User: The target is an AlpA family phage regulatory protein from Hyphomicrobiales.

Target sequence: MSQKLIDYADLSEKGINASMVTLWRWEKAGKFPRRVRVSHLKVAWVEDEVDRHIAARIAARPARVAECAA

Starting binder: QHKKLSDKTLTEAIQDFMWLFMDGFDEIIDKDEDGKEFLRKVEEFDKNGKKNSRKMLKLMLKYGKKFEKYFLSSDPEEREAYKIFIDFLEKQQ

This is the structural model for those sequences.
């Protein structure tokens, strides 16, 4: 199965509404998939990696009281 | 292929330039103290809801010229594309 690349606008459609600086910080901290350079002036992300990232966030969502209070 | 330069909004053009800059930014921070100051200014822009796009454009053009050795391609076709893009941005000021 081929890997699909999506751009910054496509991230917004997936619910990732972070600024470019925020995405850069997340990537540097290992908290978001690394971008791929498509051309000298364009970057993209691998859609499957972004989808897995979103799924991991949903799975890691804290229980209402136990995680916040501890 | 992406949108023609003549079809881009100012915000879209700034975003394209910022992604190029972010690709080289780790090297810039490690090689030049002005890189840290530039990051603070970019974060300020982000905090202000991307207001003052012309101010950001001027900043990007200034630091793009200063730091171009960290992100300018060795491929002649990509160098020409960059030159055309910079000329476009300078006309937007």
């Amino acid at each position: 199965m081929s890997q699909k690349l999506i751009d910054y606008a496509d991230l917004s459609e997936k619910g990732i509404n972070a600024s470019m600086v925020t995405l850069w910080r997340w990537e540097k901290a290992g908290k978001f998939p690394r971008r791929v350079r498509v051309s000298h002036l364009k970057v993209a992300w691998v859609e499957d990696e972004v989808d897995r990232h979103i799924a991991a966030r949903i799975a890691a969502r804290p229980a209402r009281v136990a995680e916040c209070a501890a | 292929q992406h949108k023609k330069l003549s079809d881009k909004t100012l915000t879209e053009a700034i975003q394209d330039f910022m992604w190029l800059f972010m690709d080289g930014f780790d090297e810039i921070i490690d090689k030049d103290e002005d890189g840290k100051e530039f990051l603070r200014k970019v974060e300020e822009f982000d905090k202000n809801g991307k207001k003052n796009s012309r101010k950001m454009l001027k900043l990007m053009l200034k630091y793009g010229k200063k730091f171009e050795k960290y992100f300018l391609s060795s491929d002649p076709e990509e160098r020409e594309a960059y030159k055309i893009f910079i000329d476009f941005l300078e006309k937007q000021q």

All structures and effects here come from comparing computed models, and none is measured.

What does p.Met18Trp + p.Leu20Met + p.Val42Ala do to the binder?

Model: The predicted effect is neutral, so the starting design remains the baseline. On the binder's first helix, Met18 touches target Met20, whereas Trp18 also reaches Val21 and Trp24 and hydrogen-bonds to the Met20 backbone. Position 20 moves from target His40 to Leu41. On the second helix, the small Ala42 nearly loses hold of target Val21, and elsewhere binder Asp26 replaces Asp23 in pairing with target Arg35. Gains and losses may cancel.

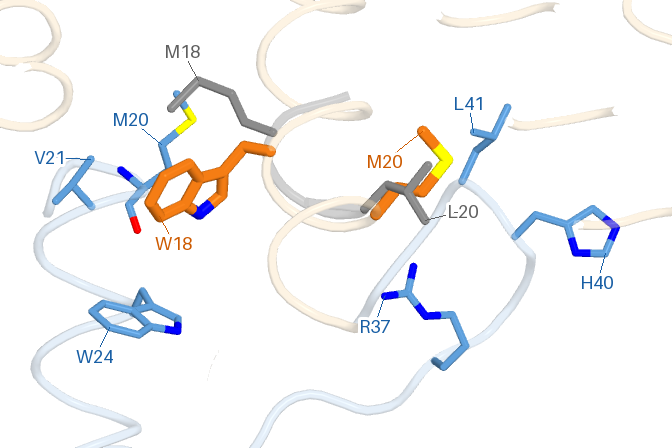
Substitutions p.Met18Trp and p.Leu20Met near target Met20, Trp24 and Leu41, with old side chains gray, new ones orange and target residues blue. In every panel, a dashed line is a polar contact in that particular model; some don't hold up in repeat predictions, and the text doesn't count them.

User: What about p.Leu20Gln + p.Met22Tyr + p.Asp46Asn?

Model: This design ranks worse. In the baseline, binder Leu20 rests against target His40, while Met22 lies on target Trp24 and makes a backbone hydrogen bond with Arg35. Asp46 only grazes target Ser19 and Val21. The variant has no reliable placement, so its contacts are unknown. Adding polar groups at two hydrophobic contacts is one possible cost.

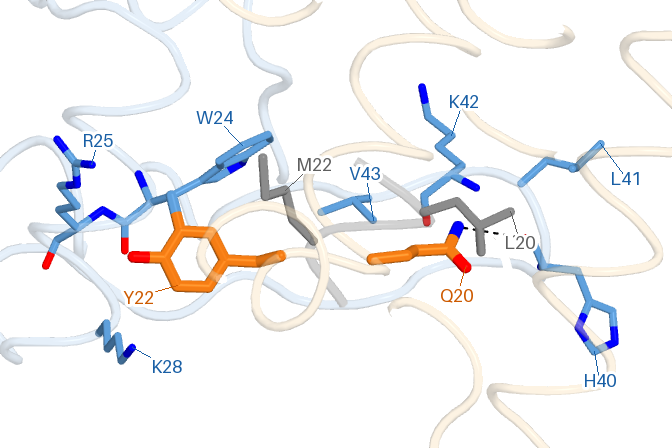
Substitutions p.Met22Tyr and p.Leu20Gln near target Trp24, His40 and Leu41.

User: How does p.Trp19Phe + p.Leu39Val fare?

Model: It ranks about level, and neither substitution is kept. Binder Trp19, on the first helix, sits among target Tyr8, Met20, Leu23, Arg35, Val43 and Trp45. Phe19 keeps all these neighbors, suggesting that a smaller aromatic ring suffices. On the second helix, shortening Leu39 to valine shifts its contact from target Trp24 to Val21.

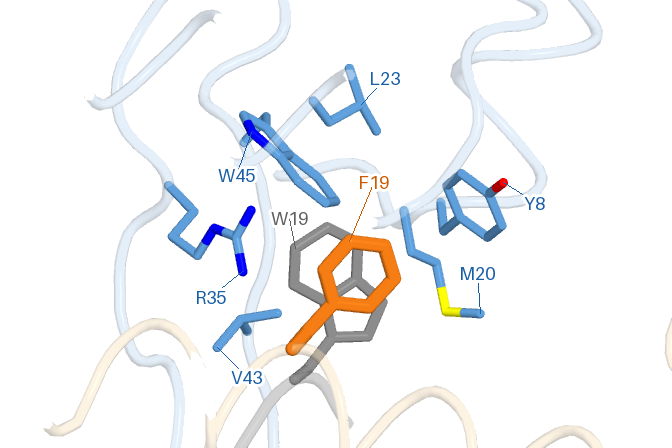
Substitution p.Trp19Phe among target Tyr8, Met20, Leu23, Arg35, Val43 and Trp45.

User: And p.Met18Ile + p.Met22Leu + p.Pro76Glu?

Model: The predicted effect is positive, and this becomes the baseline. Binder Ile18 keeps the contact with target Met20. Leu22 stays on target Trp24, and the backbone hydrogen bond moves there from Arg35. Binder Asp16, Asp26 and Asp30 gain contacts with target Lys42, Lys28 and Trp24, respectively. Branched side chains are less flexible than methionine and may settle the first helix. Position 76, on the fourth helix, has no lasting target contact either way, and no substitution can be credited alone.

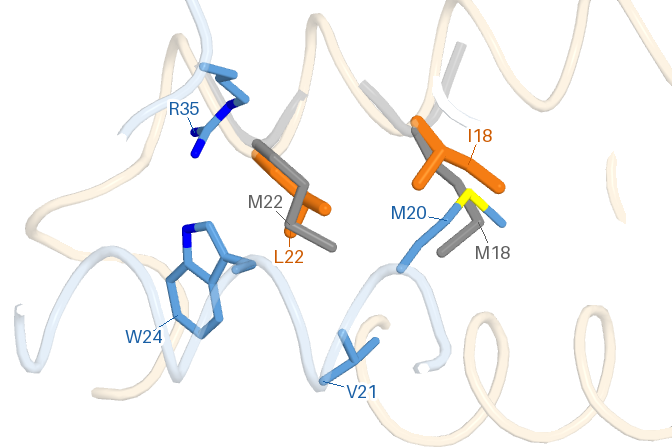
Substitutions p.Met22Leu and p.Met18Ile beside target Met20, Val21 and Trp24.

User: What happens with p.Leu20Met + p.Leu39Ile + p.Ala81Leu?

Model: The design ranks worse. Binder Met20 reaches target His40 and Leu41, where leucine only brushed Arg37 and His40. Ile39 keeps target Val21 and Trp24, and Leu81, on the fourth helix, keeps His40. Binder Glu43 trades its hydrogen bond with target Ser19 for a salt bridge with Arg25. These contacts do not clearly explain the decline.

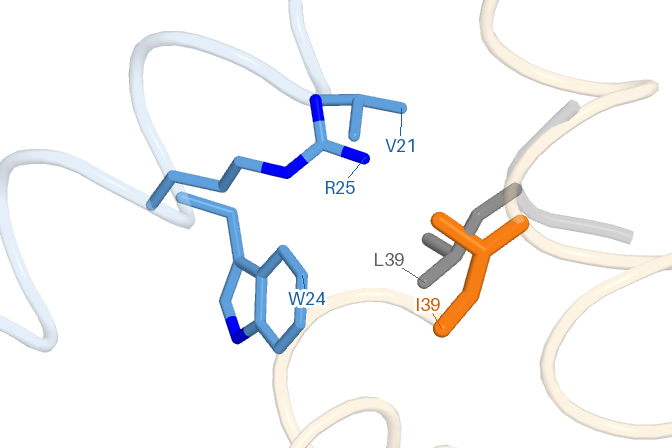
Substitution p.Leu39Ile beside target Val21, Trp24 and Arg25.

User: What is the effect of p.Asp16Glu + p.Asp23Glu + p.Asp46Tyr?

Model: It is predicted to be strongly negative, and the binder's position becomes uncertain. In the baseline, binder Asp16 forms a salt bridge with target Lys42, Asp23 pairs with Arg35 and Arg37, and Asp46 touches Ser19. Glutamate preserves the charge but holds it farther out, which could upset those pairings. Alternatively, tyrosine may be too bulky beside Ser19.

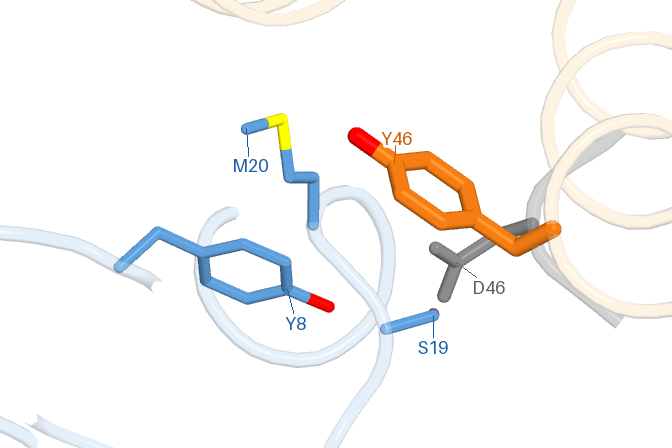
Substitution p.Asp46Tyr near target Tyr8, Ser19 and Met20.

User: How about p.Leu20Arg + p.Asp23Ala + p.Asp26Ser?

Model: This ranks far worse, with no dependable model of the complex. Binder Asp23 and Asp26 face a positive patch, the former pairing with target Arg35 and Arg37, the latter with Lys28. Removing both acids while adding an arginine near target Arg37 plausibly turns attraction into repulsion.

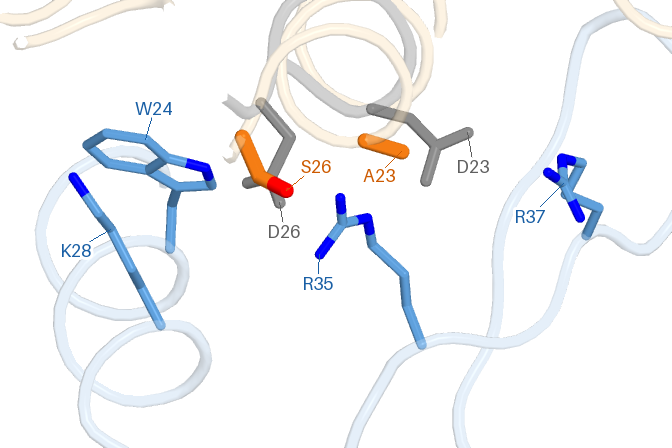
Substitutions p.Asp26Ser and p.Asp23Ala near target Lys28, Arg35 and Arg37.

User: What comes of p.Ile18Phe + p.Glu43Leu?

Model: A large negative effect is predicted. Binder Ile18 lies against target Met20, and Glu43, on the second helix, hydrogen-bonds to target Ser19, which a leucine side chain cannot do. The new arrangement is unresolved. Size alone at position 18 is a doubtful explanation, since tryptophan is tolerated there in an earlier combination.

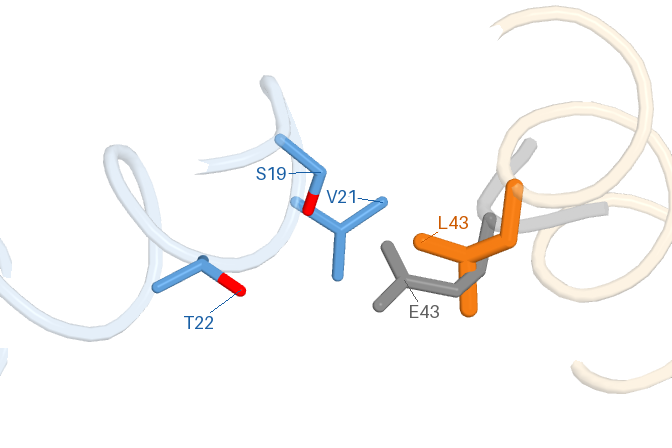
Substitution p.Glu43Leu beside target Ser19, Val21 and Thr22.

User: And p.Ile18Asp + p.Asp46Ser?

Model: The design falls far below the baseline and cannot be placed with confidence. Aspartate puts a charge where binder Ile18 meets the nonpolar target Met20, and burying an unpaired charge is usually costly. Serine also removes the acid at binder position 46, next to target Ser19, so either substitution could be responsible.

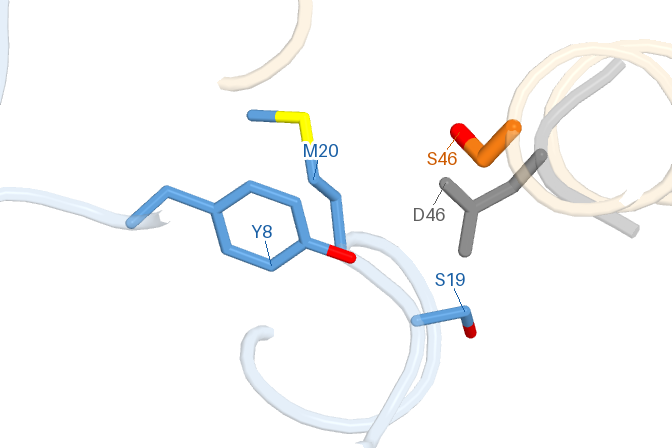
Substitution p.Asp46Ser near target Tyr8, Ser19 and Met20.

User: Where does p.Asp26Phe + p.Phe45Leu + p.Ala81Tyr rank?

Model: Worse than the baseline. Binder Asp26 hydrogen-bonds to target Trp24 and forms a salt bridge with Lys28, and a phenylalanine side chain can do neither. Binder Phe45 only skims target Met20, while Ala81 touches His40, where tyrosine needs much more room. With the variant's placement uncertain, the loss of polar pairing is only a possible cause.

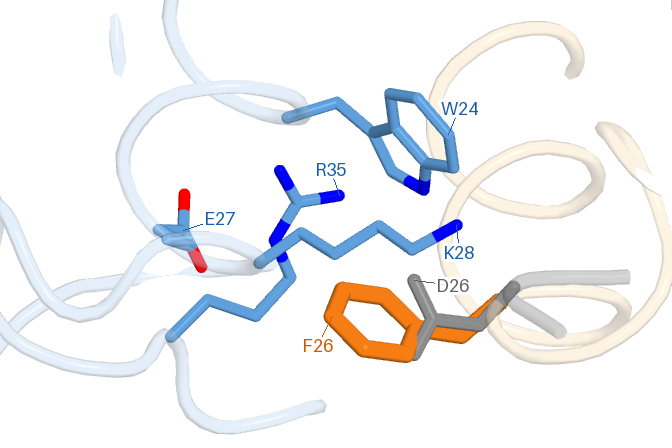
Substitution p.Asp26Phe near target Trp24, Lys28 and Arg35.

User: What does p.Leu20Arg + p.Leu22Arg + p.Phe45Glu do?

Model: Its predicted effect is strongly negative, and no trustworthy pose emerges. Three hydrophobic binder residues become charged. Leu22 covers target Trp24, while Leu20 and Phe45 lightly touch target Arg37 and Met20, respectively. The new arginines may be repelled by this already positive face, and losing Phe45 might also disturb the binder's own fold.

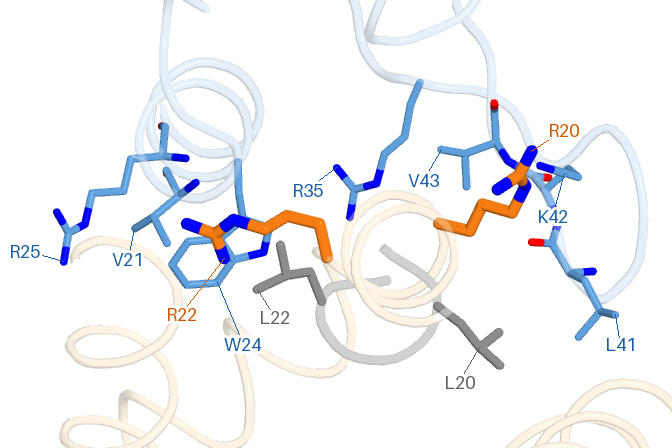
Substitutions p.Leu22Arg and p.Leu20Arg, overlaid on the baseline pose, near target Trp24, Arg25 and Arg35.

User: How does p.Asp16Glu + p.Val42Arg + p.Ala81Leu compare?

Model: It ranks much worse, without a convincing docked structure. Binder Val42 nestles against target Met20 and Val21, a nonpolar spot that probably suits a long, charged arginine poorly. However, Glu16, opposite target Lys42, and Leu81, opposite His40, each appear in another lower-ranking design, so arginine cannot take the blame alone.

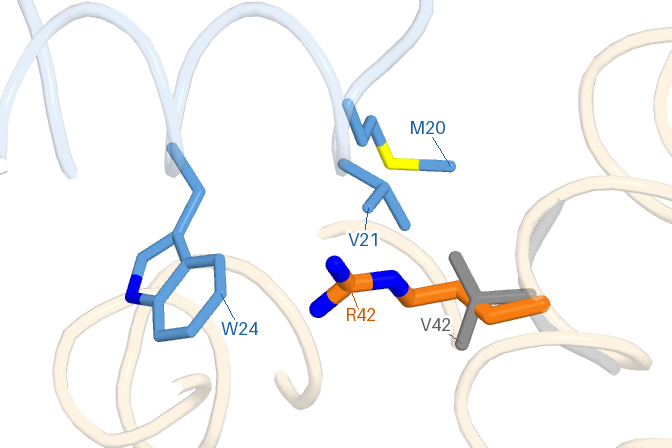
Substitution p.Val42Arg, overlaid on the baseline pose, beside target Met20, Val21 and Trp24.

User: What about p.Asp23Glu + p.Asp30Gln + p.Leu39His?

Model: The predicted effect is negative and large. Binder Leu39 and the loop residue Asp30 both touch target Trp24, and Leu39 also meets Val21. Histidine brings polarity to that hydrophobic contact, glutamine removes a negative charge, and Glu23 lengthens the partner of target Arg35 and Arg37. Any of these could matter, as the model cannot settle on a pose.

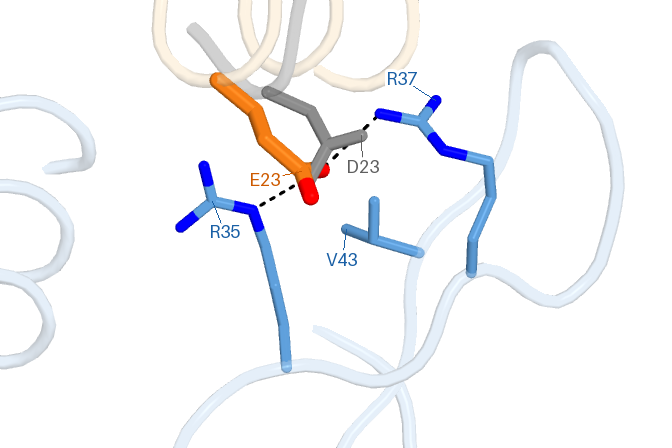
Substitution p.Asp23Glu near target Arg35, Arg37 and Val43.

User: And p.Trp19Val + p.Asp30Tyr + p.Asp46Met?

Model: This design ranks far worse, and its contacts cannot be read reliably. Valine is probably too small for the pocket that binder Trp19 fills among target Tyr8, Met20, Leu23, Val43 and Trp45, although phenylalanine can span it. The binder also loses the acids that touch target Trp24 and Ser19.

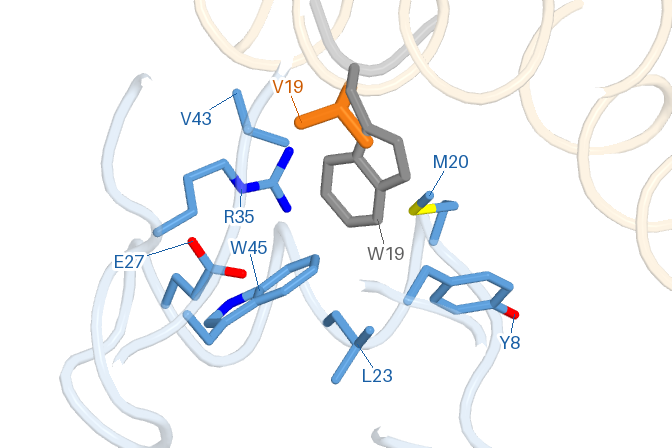
Substitution p.Trp19Val among target Tyr8, Met20, Leu23, Val43 and Trp45.

User: What follows from p.Asp16Trp + p.Asp46Ser + p.Glu78Trp?

Model: A worse rank, with an uncertain pose. Binder Asp16 and the fourth-helix Glu78 form salt bridges with target Lys42 and Arg37, respectively, which bulky, neutral tryptophans cannot reproduce. Asp46 is also replaced, as in several other lower-ranking designs. That pattern hints that it matters, though it never changes alone.

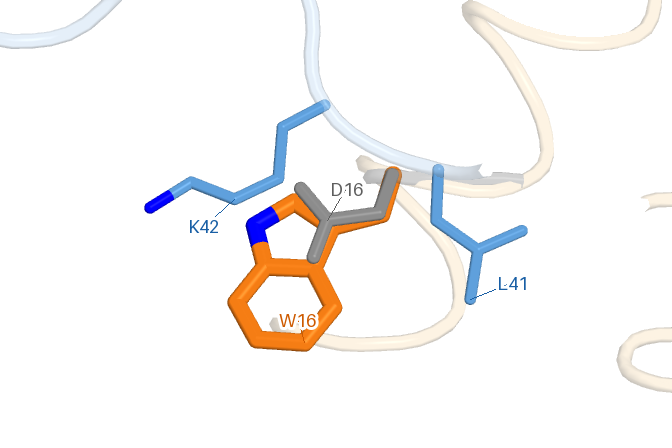
Substitution p.Asp16Trp beside target Leu41 and Lys42.

User: How does p.Asp16Ser + p.Leu39Val + p.Phe85Ile do?

Model: It ranks better and becomes the baseline. Binder position 16 exchanges its salt bridge with target Lys42 for a hydrogen bond to the Leu41 backbone, so a charge is evidently not essential there. Val39 keeps target Val21 but leaves Trp24. Ile85 has only a faint hold on target Leu41, where phenylalanine made firm contact, while binder Ile84 now meets His40. Binder Asp23 gains a hydrogen bond to target Trp24 and loses Arg37. Smaller side chains may let the helices seat differently, but their contributions cannot be separated.

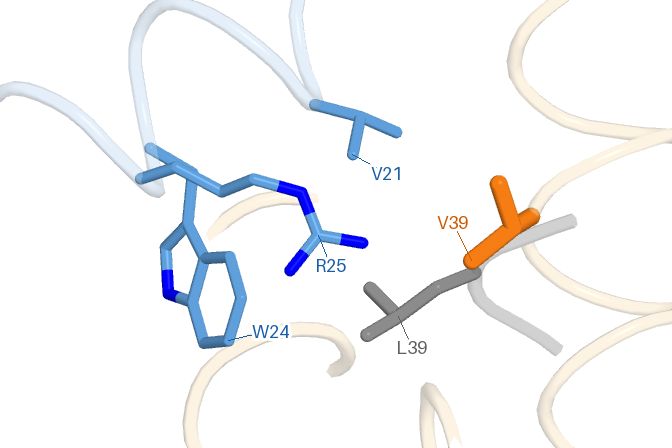
Substitution p.Leu39Val beside target Val21, Trp24 and Arg25.

User: What is predicted for p.Gln15Arg + p.Trp19Phe?

Model: A positive effect, and both substitutions carry forward. Binder Gln15 touches target Met20, and the longer Arg15 reaches Tyr8 as well. Phe19 retains the pocket and adds target Tyr8, which tryptophan does not touch in the preceding baseline. Binder Ser16 gains a hydrogen bond to the target Val43 backbone. Because Phe19 is part of an earlier neutral design, the gain may depend on Arg15 or on the changed surroundings.

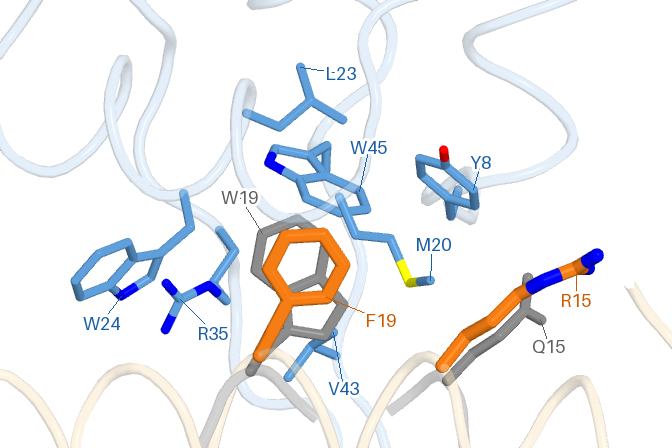
Substitutions p.Trp19Phe and p.Gln15Arg near target Tyr8, Met20, Trp24 and Trp45.

User: What about p.Asp23Pro + p.Glu43Pro + p.Phe45Ile?

Model: The design ranks far worse and has no credible pose. Proline lacks the backbone hydrogen that helices rely on, so it may distort both the first and second helices. It also removes binder Asp23's bonds to target Trp24 and Arg35. Binder Glu43 has little target contact in the baseline, while Phe45 rests on target Met20.

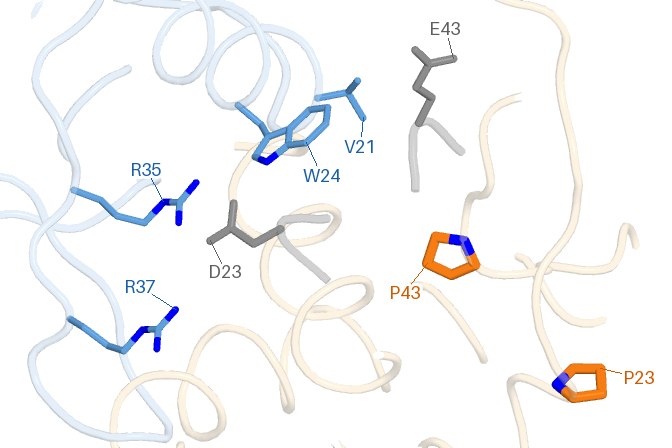
Substitutions p.Asp23Pro and p.Glu43Pro, overlaid on the baseline pose, near target Val21, Trp24 and Arg35.

User: And p.Glu80Leu + p.Phe88Leu?

Model: The predicted effect is positive, making this the baseline. Both positions lie on the binder's fourth helix. Glu80 touches target His40, but Leu80 has no consistent partner, and Leu88 keeps phenylalanine's contact with target Leu41. Binder Ser16 shifts from target Lys42 and Val43 to hydrogen-bond with Arg37 and the His40 backbone. The benefit may be indirect, through a better fit around this target loop.

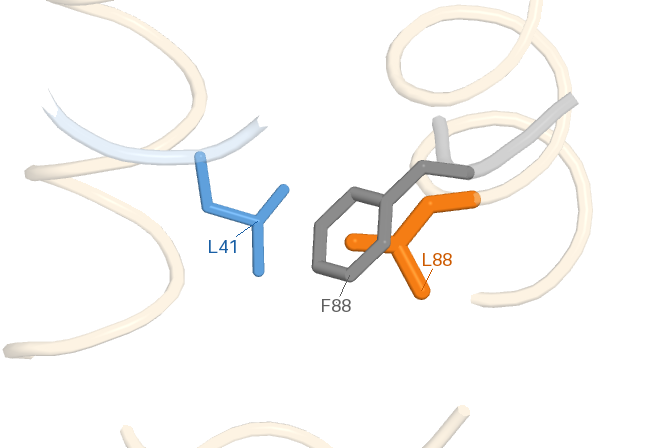
Substitution p.Phe88Leu beside target Leu41.

User: Which design ranks best overall?

Model: The one that adds p.Glu80Leu + p.Phe88Leu to the earlier retained substitutions. It ranks far better than the start, with a confidently predicted interface.

Its sequence is: QHKKLSDKTLTEAIRSFIFLFLDGFDEIIDKDEDGKEFVRKVEEFDKNGKKNSRKMLKLMLKYGKKFEKYFLSSDEEERLAYKIIIDLLEKQQ

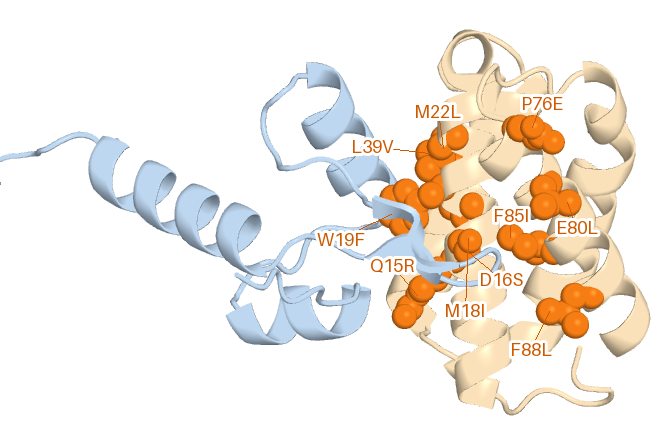
The final complex, with the target pale blue, the binder pale orange and side chains that differ from the start as orange spheres.

User: What does this target want from a binder?

Model: The predictions favor an aromatic ring at binder position 19, against target Met20, Trp24, Val43 and Trp45. Around it, they favor branched hydrophobic residues at 18, 22, 39 and 42, covering target Met20, Val21 and Trp24, with Arg15 reaching Tyr8. Aliphatic side chains at 84, 85 and 88 suit the target's His40 and Leu41 loop, as does a small hydrogen-bonding serine at 16.

They also favor acids at binder positions 23, 26 and 30, opposite target Arg35, Lys28 and Arg25, and polar contacts from Glu43 and Asp46 near target Ser19 and Tyr8.

They disfavor losing those acids, putting charges at 18, 22 or 42, shrinking 19 to valine, placing arginine at 20 and introducing proline into the contacting helices. Since substitutions always come in groups, each of these preferences is an inference.